How does a small protein take hold of the exposed edge of a β-sheet? Backbone amides and carbonyls need hydrogen-bond partners in the right register, while the side chains beside them must fit a surface that is partly greasy and partly polar. That is the problem posed by our target, a dynein light chain from rosid plants.

Here is the target: MSGGRRRSFCGTHVDLGDVFAINGVKVVSADMPPFMQIHAVDCARKTFDSMEKFTSKTLALTLKKEFDGVYGPAWHCIVGTSFGSFVTHSVGGFLYFSMDQKLYILLFKTTVQKAD

And here is the starting design, a 64-residue minibinder: MIKKTKELIEKLKSKGYREVERQEDDYAIIRFFENDDGDKVVIAVDLNAENREEEFRVHIDGFP

Folding the sequences together gives this model.
Amino acid sequence: MSGGRRRSFCGTHVDLGDVFAINGVKVVSADMPPFMQIHAVDCARKTFDSMEKFTSKTLALTLKKEFDGVYGPAWHCIVGTSFGSFVTHSVGGFLYFSMDQKLYILLFKTTVQKAD
Amino acid sequence: MIKKTKELIEKLKSKGYREVERQEDDYAIIRFFENDDGDKVVIAVDLNAENREEEFRVHIDGFP
């Protein structure tokens, strides 16, 4: 059994830091439930590793389509080098992370206007 | 929020950034900026957020 530091617990559970490290990921900023962060990181890693020829647009589109399909619209994804950002997003729908210390991925949800 | 975004864009322009790409759909407008040094900034705005004040957040990181 191992716990965290200051806000540690007892028992066993998945450490997000370990999941990110295994995938070569560093989360820069998040407003997103841990299970969704894991999903995004896993999807990004698998998509990148499966690409015969890497393009930022293909990775971004794959992540957007996966999240739209699983969690509903409207997700947006930007993949590139490090960038500054100003983003308005739905609560719980924001993740900015790097992969392999050079590829930066911004994934965020925006509001769908729906009839009540 | 659109008003605050306009202020941020004017600030970027005063610092030598220019808009190099724009993407827009029914849900968001995403503007891409670069300066002569190759520094990059993205401004992404939820087009429907003003109708759902308690349901959105603003994220700012690495902004000049």

Every structure here is computed, and every effect rests on a model's assessment of the predicted interface, with nothing measured.

At the start, the binder's third and fourth strands pair with target backbone between G84 and V91. Its second strand lies against target H76, I78 and F108, and several of its side chains gather around target F86. Each round makes one mutation in the running best.

We begin with F32V, built from the starting design and predicted to be the weaker binder. F32, on the second strand, rests against target I78, whereas valine makes no steady contact. Binder V42 picks up I78, but that apparently does not replace the reach of the aromatic ring.

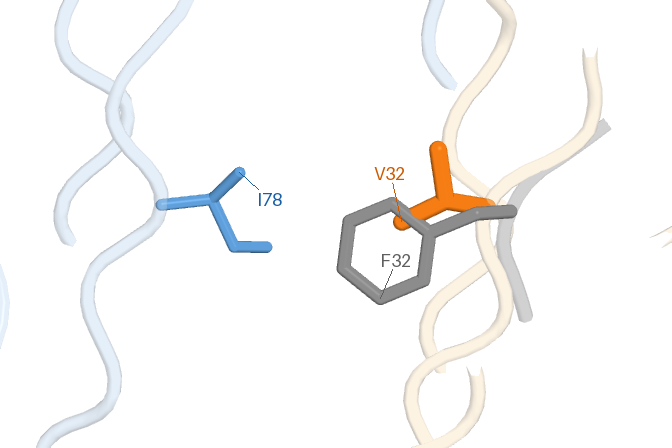
F32V beside target I78, with the old side chain in gray, the new one in orange and the target in blue. The close-ups each come from a single predicted structure, whose polar contacts are dashed; only those that persist from model to model count as bonds in the text.

Next we evaluate N48S, which is predicted to bind more weakly than the running best. This loop asparagine lies against target T111 and hydrogen-bonds to its backbone. Serine only grazes T111 and Q113, so it is probably too short to keep that bond.

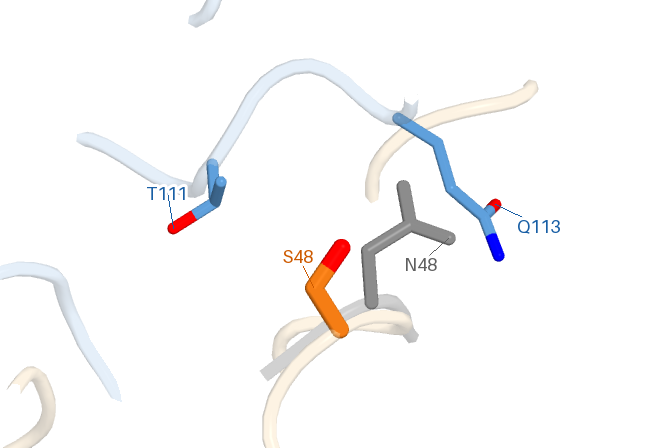
N48S with target T111 and Q113.

In the A44F variant, the predicted bond with the target is far weaker. A44, on the third strand, pairs with the backbone of target F86 and T88 and fits against V87 and F108. With phenylalanine, the model cannot place the binder with confidence. A space that suits a methyl group likely has no room for a ring.

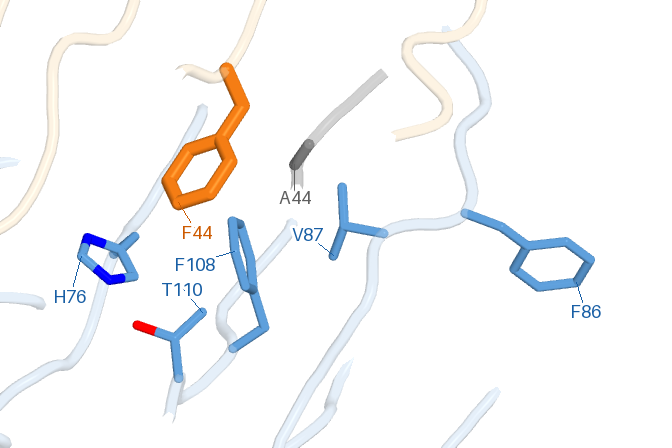
A44F among target H76, F86, V87, F108 and T110.

The D61E variant's predicted affinity stays about level. Both residues pair the fourth strand with target S85 through the backbone. The longer glutamate also reaches target Y96, to no evident benefit.

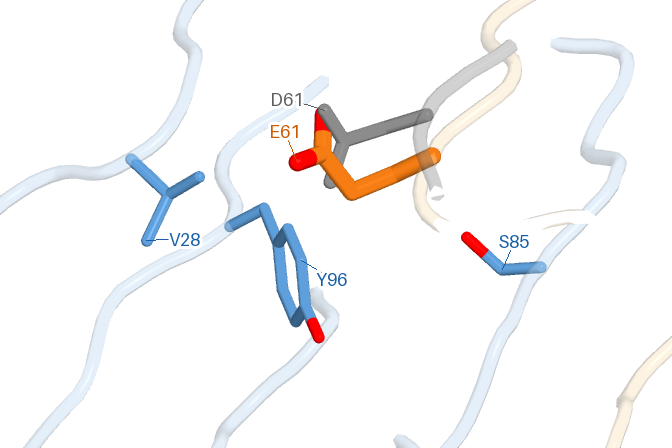
D61E with target V28, S85 and Y96.

In the model, D61T also appears neutral. Threonine keeps the S85 pairing and touches target Y96. Since neither lengthening the side chain nor removing its charge matters much, the backbone seems to do the work here.

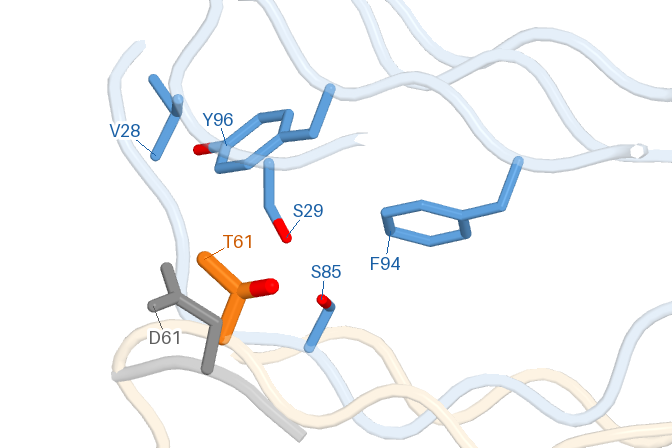
D61T near target S29, S85, F94 and Y96.

The H59N variant comes next, predicted to be neither stronger nor weaker. Like histidine, asparagine at this fourth-strand position hydrogen-bonds to target S29, pairs with V87 and leans on F94. With those contacts preserved, a tie makes sense, and we keep the starting design.

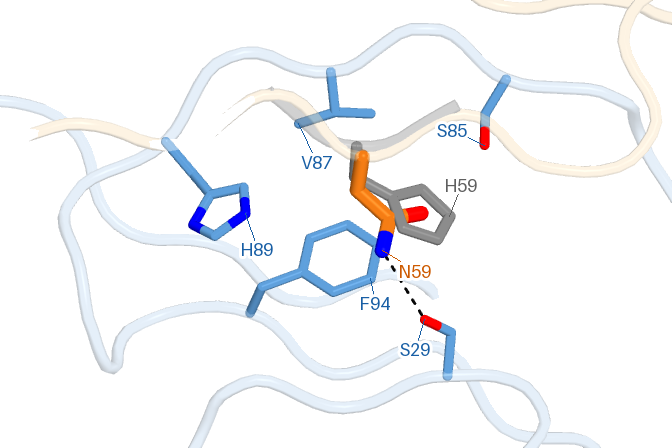
H59N with target S29, V87 and F94.

Now we test D46N, and predicted binding is far weaker. D46, on the third strand, contacts target T88 and T110 and hydrogen-bonds to both the backbone and side chain of T111. The variant has no reliable docked structure. Asparagine is nearly the same size, but it loses the charge and trades an acceptor for a donor, which suggests this site wants a carboxylate.

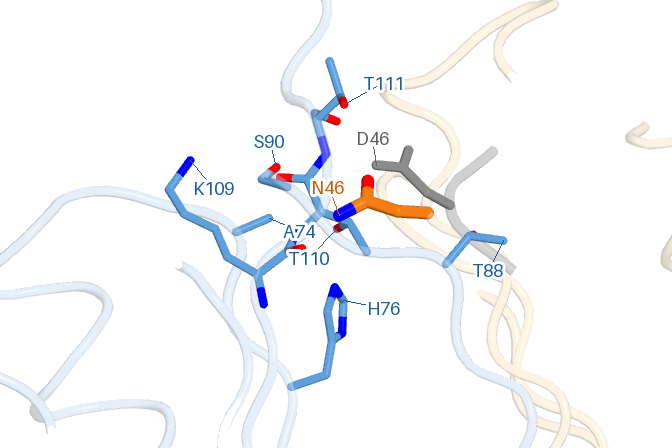
D46N laid onto the earlier design's pose, with target T88, T110 and T111.

With I30L, the modelled bond is far weaker than in the running best. Isoleucine on the second strand touches both target I78 and F108, while leucine keeps only I78. Contacts shift elsewhere too, with binder M1 leaving target F86 and T88. The two residues are isomers, so the position of the branch probably matters more than greasiness alone.

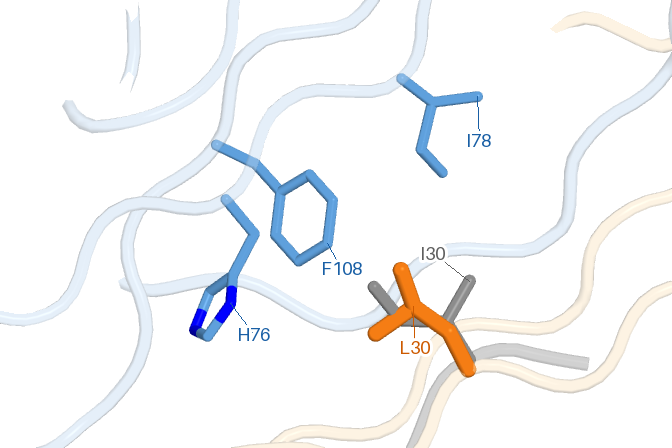
I30L with target H76, I78 and F108.

For N51Y, predicted affinity holds roughly level. The loop asparagine only brushes target Q113, and tyrosine finds no lasting partner, so there seems little to gain or lose.

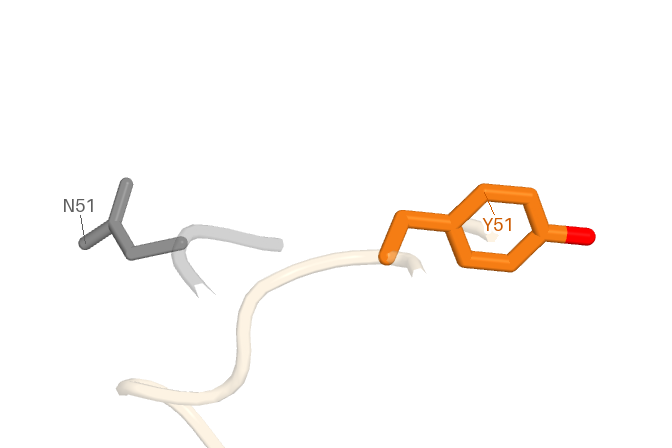
N51Y, with the old binder laid onto the new pose and no target residue close enough to draw.

By the model's account, E54K appears to boost binding, and it becomes the running best. Glutamate and lysine alike only skim target V91 from this loop. Elsewhere, binder H59 and D61 gain contacts with target Y96, while I30 and F32 lose some of their packing. Reversing the charge may influence the loop, but the contacts offer no clear explanation.

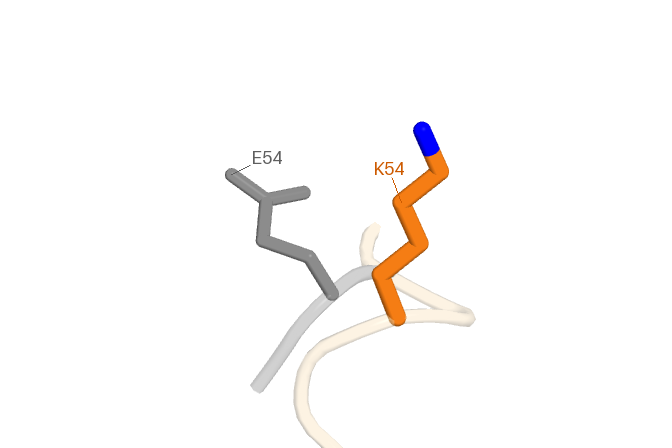
E54K, with no target residue near enough to be shown.

The E53M variant, built on that new design, is predicted to be a far weaker binder. Neither residue at this loop position holds a steady target contact. Binder D46 loses its packing against target T88, and R57 and H59 also lose contacts. The effect is presumably indirect, and its size is unexplained.

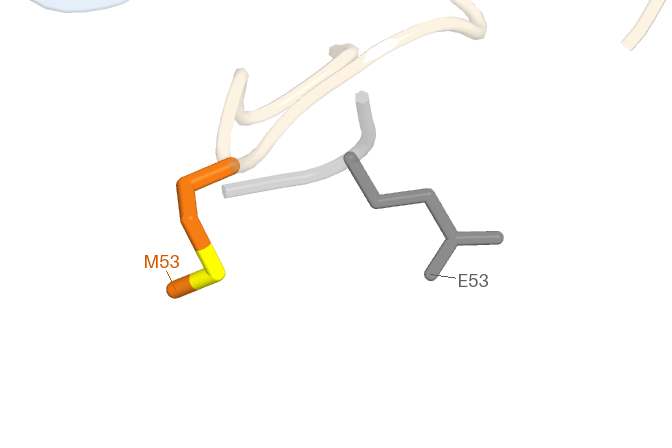
E53M, with the old binder laid onto the new pose and no target residue within drawing range.

We then evaluate Q23N, which is expected to bind more weakly than the running best. Neither amide, on the first strand, steadily touches the target. The hydrogen bond from binder D61 to target Y96 disappears, but nothing clearly connects that to the shorter side chain.

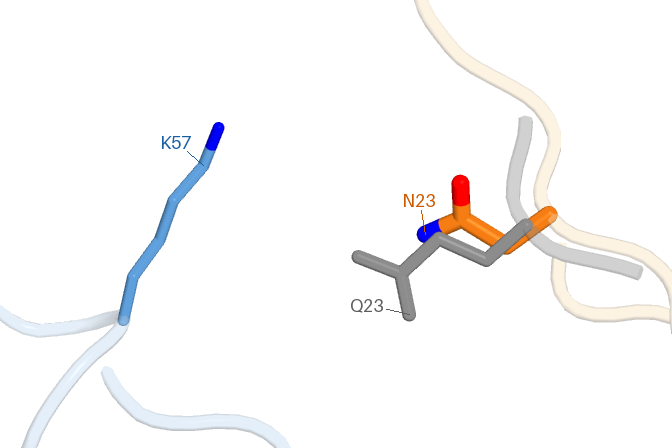
Q23N with target K57.

In the F56T variant, the predicted bond is stronger, so we carry this mutation forward alongside E54K. Both residues make only glancing contact around target H89, S90 and V91. Elsewhere, binder I30 regains target F108, F32 regains I78, and K40 hydrogen-bonds to T81, though some other contacts go. Threonine favors β-strands and may help the fourth strand settle, but that is an inference.

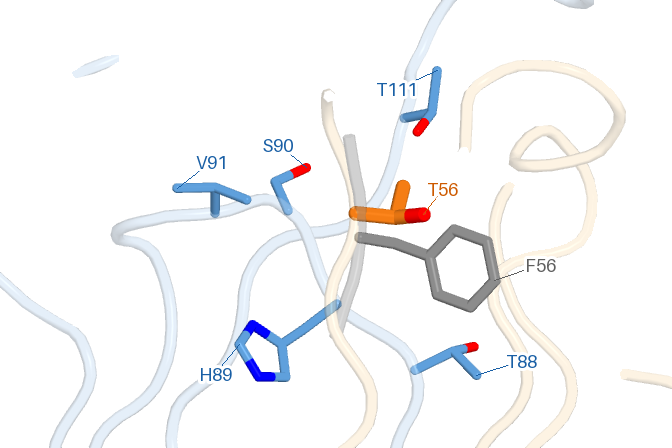
F56T beside target T88, H89, S90, V91 and T111.

The V45M variant's computed affinity stays about where it was. Both valine and methionine on the third strand hardly reach target T88. Binder Y27 and H59 gain hydrogen bonds, without a net advantage.

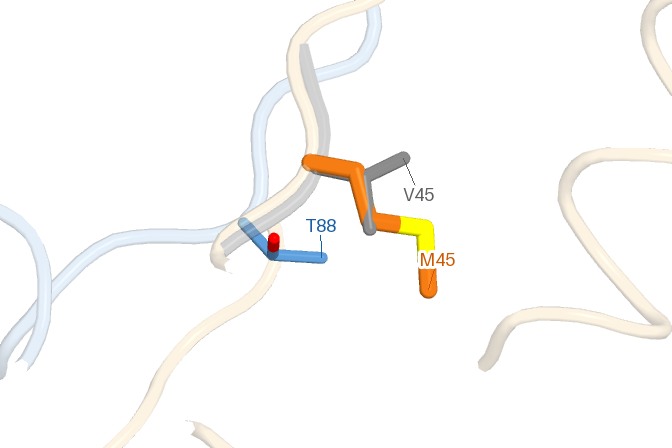
V45M with target T88.

In the prediction, N48Y appears to compromise binding. Tyrosine keeps the packing against target T111 and Q113 and adds a hydrogen bond to Q113, but gives up the one to the T111 backbone. Serine lost that same bond, so it is probably what makes asparagine valuable here.

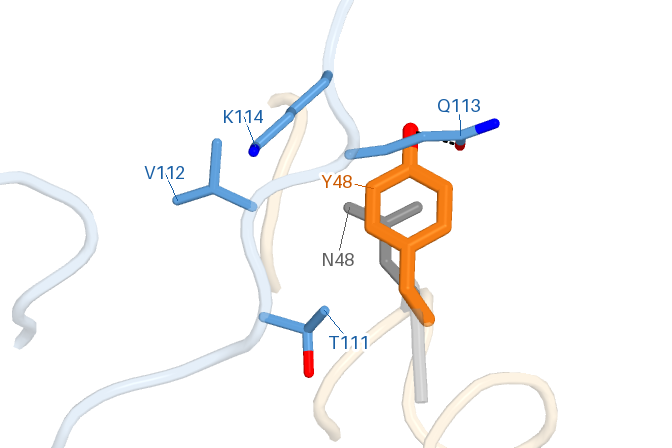
N48Y with target T111, V112, Q113 and K114.

H59N is now built from the running best containing K54 and T56, and is predicted to be the weaker binder. The pose shifts: residue 59 loses target V87 and F94 and just grazes S82, F83, G84 and Y96. Binder K54 takes over the pairing with target H89 from R57 and forms a salt bridge to D31, suggesting a slipped strand register. The same mutation was neutral earlier, so its effect evidently depends on the surrounding sequence.

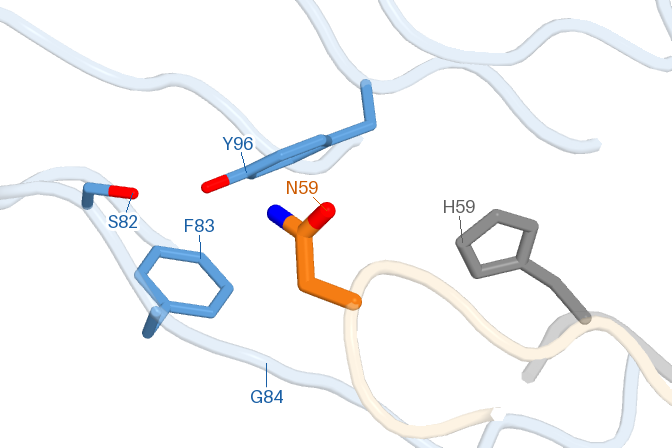
H59N, with the old binder laid onto the new pose, near target S82, F83, G84 and Y96.

We evaluate A49Y, and it is predicted to bind about as strongly as the running best. The loop alanine scarcely meets target T111, whereas tyrosine settles against T88. Binder K40 meanwhile loses its hydrogen bond to target T81, so gains and losses may cancel. The mutation is not kept.

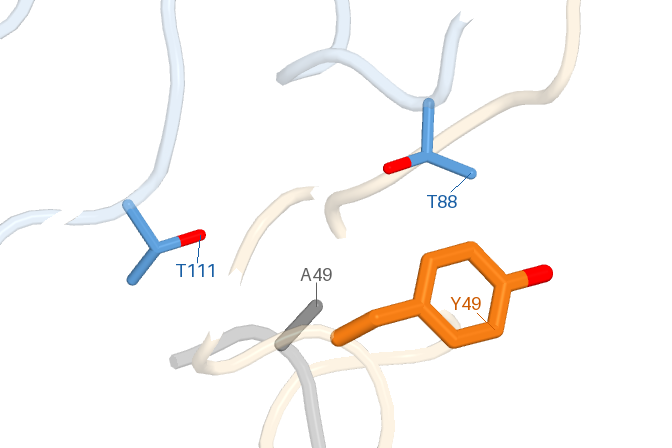
A49Y with target T88 and T111.

The best design overall carries E54K and F56T. It is predicted to bind far better than the start, with a confidently modelled interface.

Here is its sequence: MIKKTKELIEKLKSKGYREVERQEDDYAIIRFFENDDGDKVVIAVDLNAENREKETRVHIDGFP

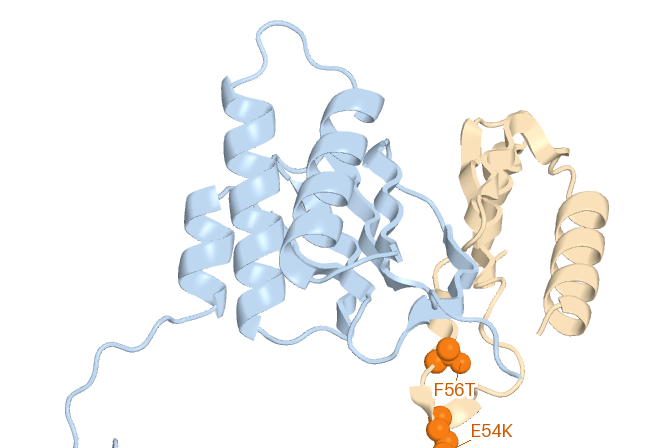
The final complex, with the target in pale blue, the binder in pale orange and the side chains changed by E54K and F56T as orange spheres.

So what does this target want? The predictions favor backbone pairing from two binder strands: K40, V42 and A44 along target G84 to T88, and E55, R57, H59 and D61 along target V91 back to S85. Binder M1, L8, I43, V58, I60 and F63 surround target F86, although they were never varied.

Among the tested binder positions, the predictions favor a small residue at 44, a carboxylate at 46 and asparagine at 48, the latter two holding target T111. The greasy patch of target I78 and F108 prefers isoleucine at 30 and phenylalanine at 32. Histidine is the safer choice at 59, while 45, 49, 51 and 61 tolerate the substitutions tried. Lysine at 54 and threonine at 56 help with little direct contact.

The predictions argue against bulk at 44, losing the charge at 46, giving up the hydrogen bond from 48 to the target backbone, and reshaping or trimming 30 and 32. They also warn against assuming that residues without steady target contacts, such as binder Q23 and E53, are free to change.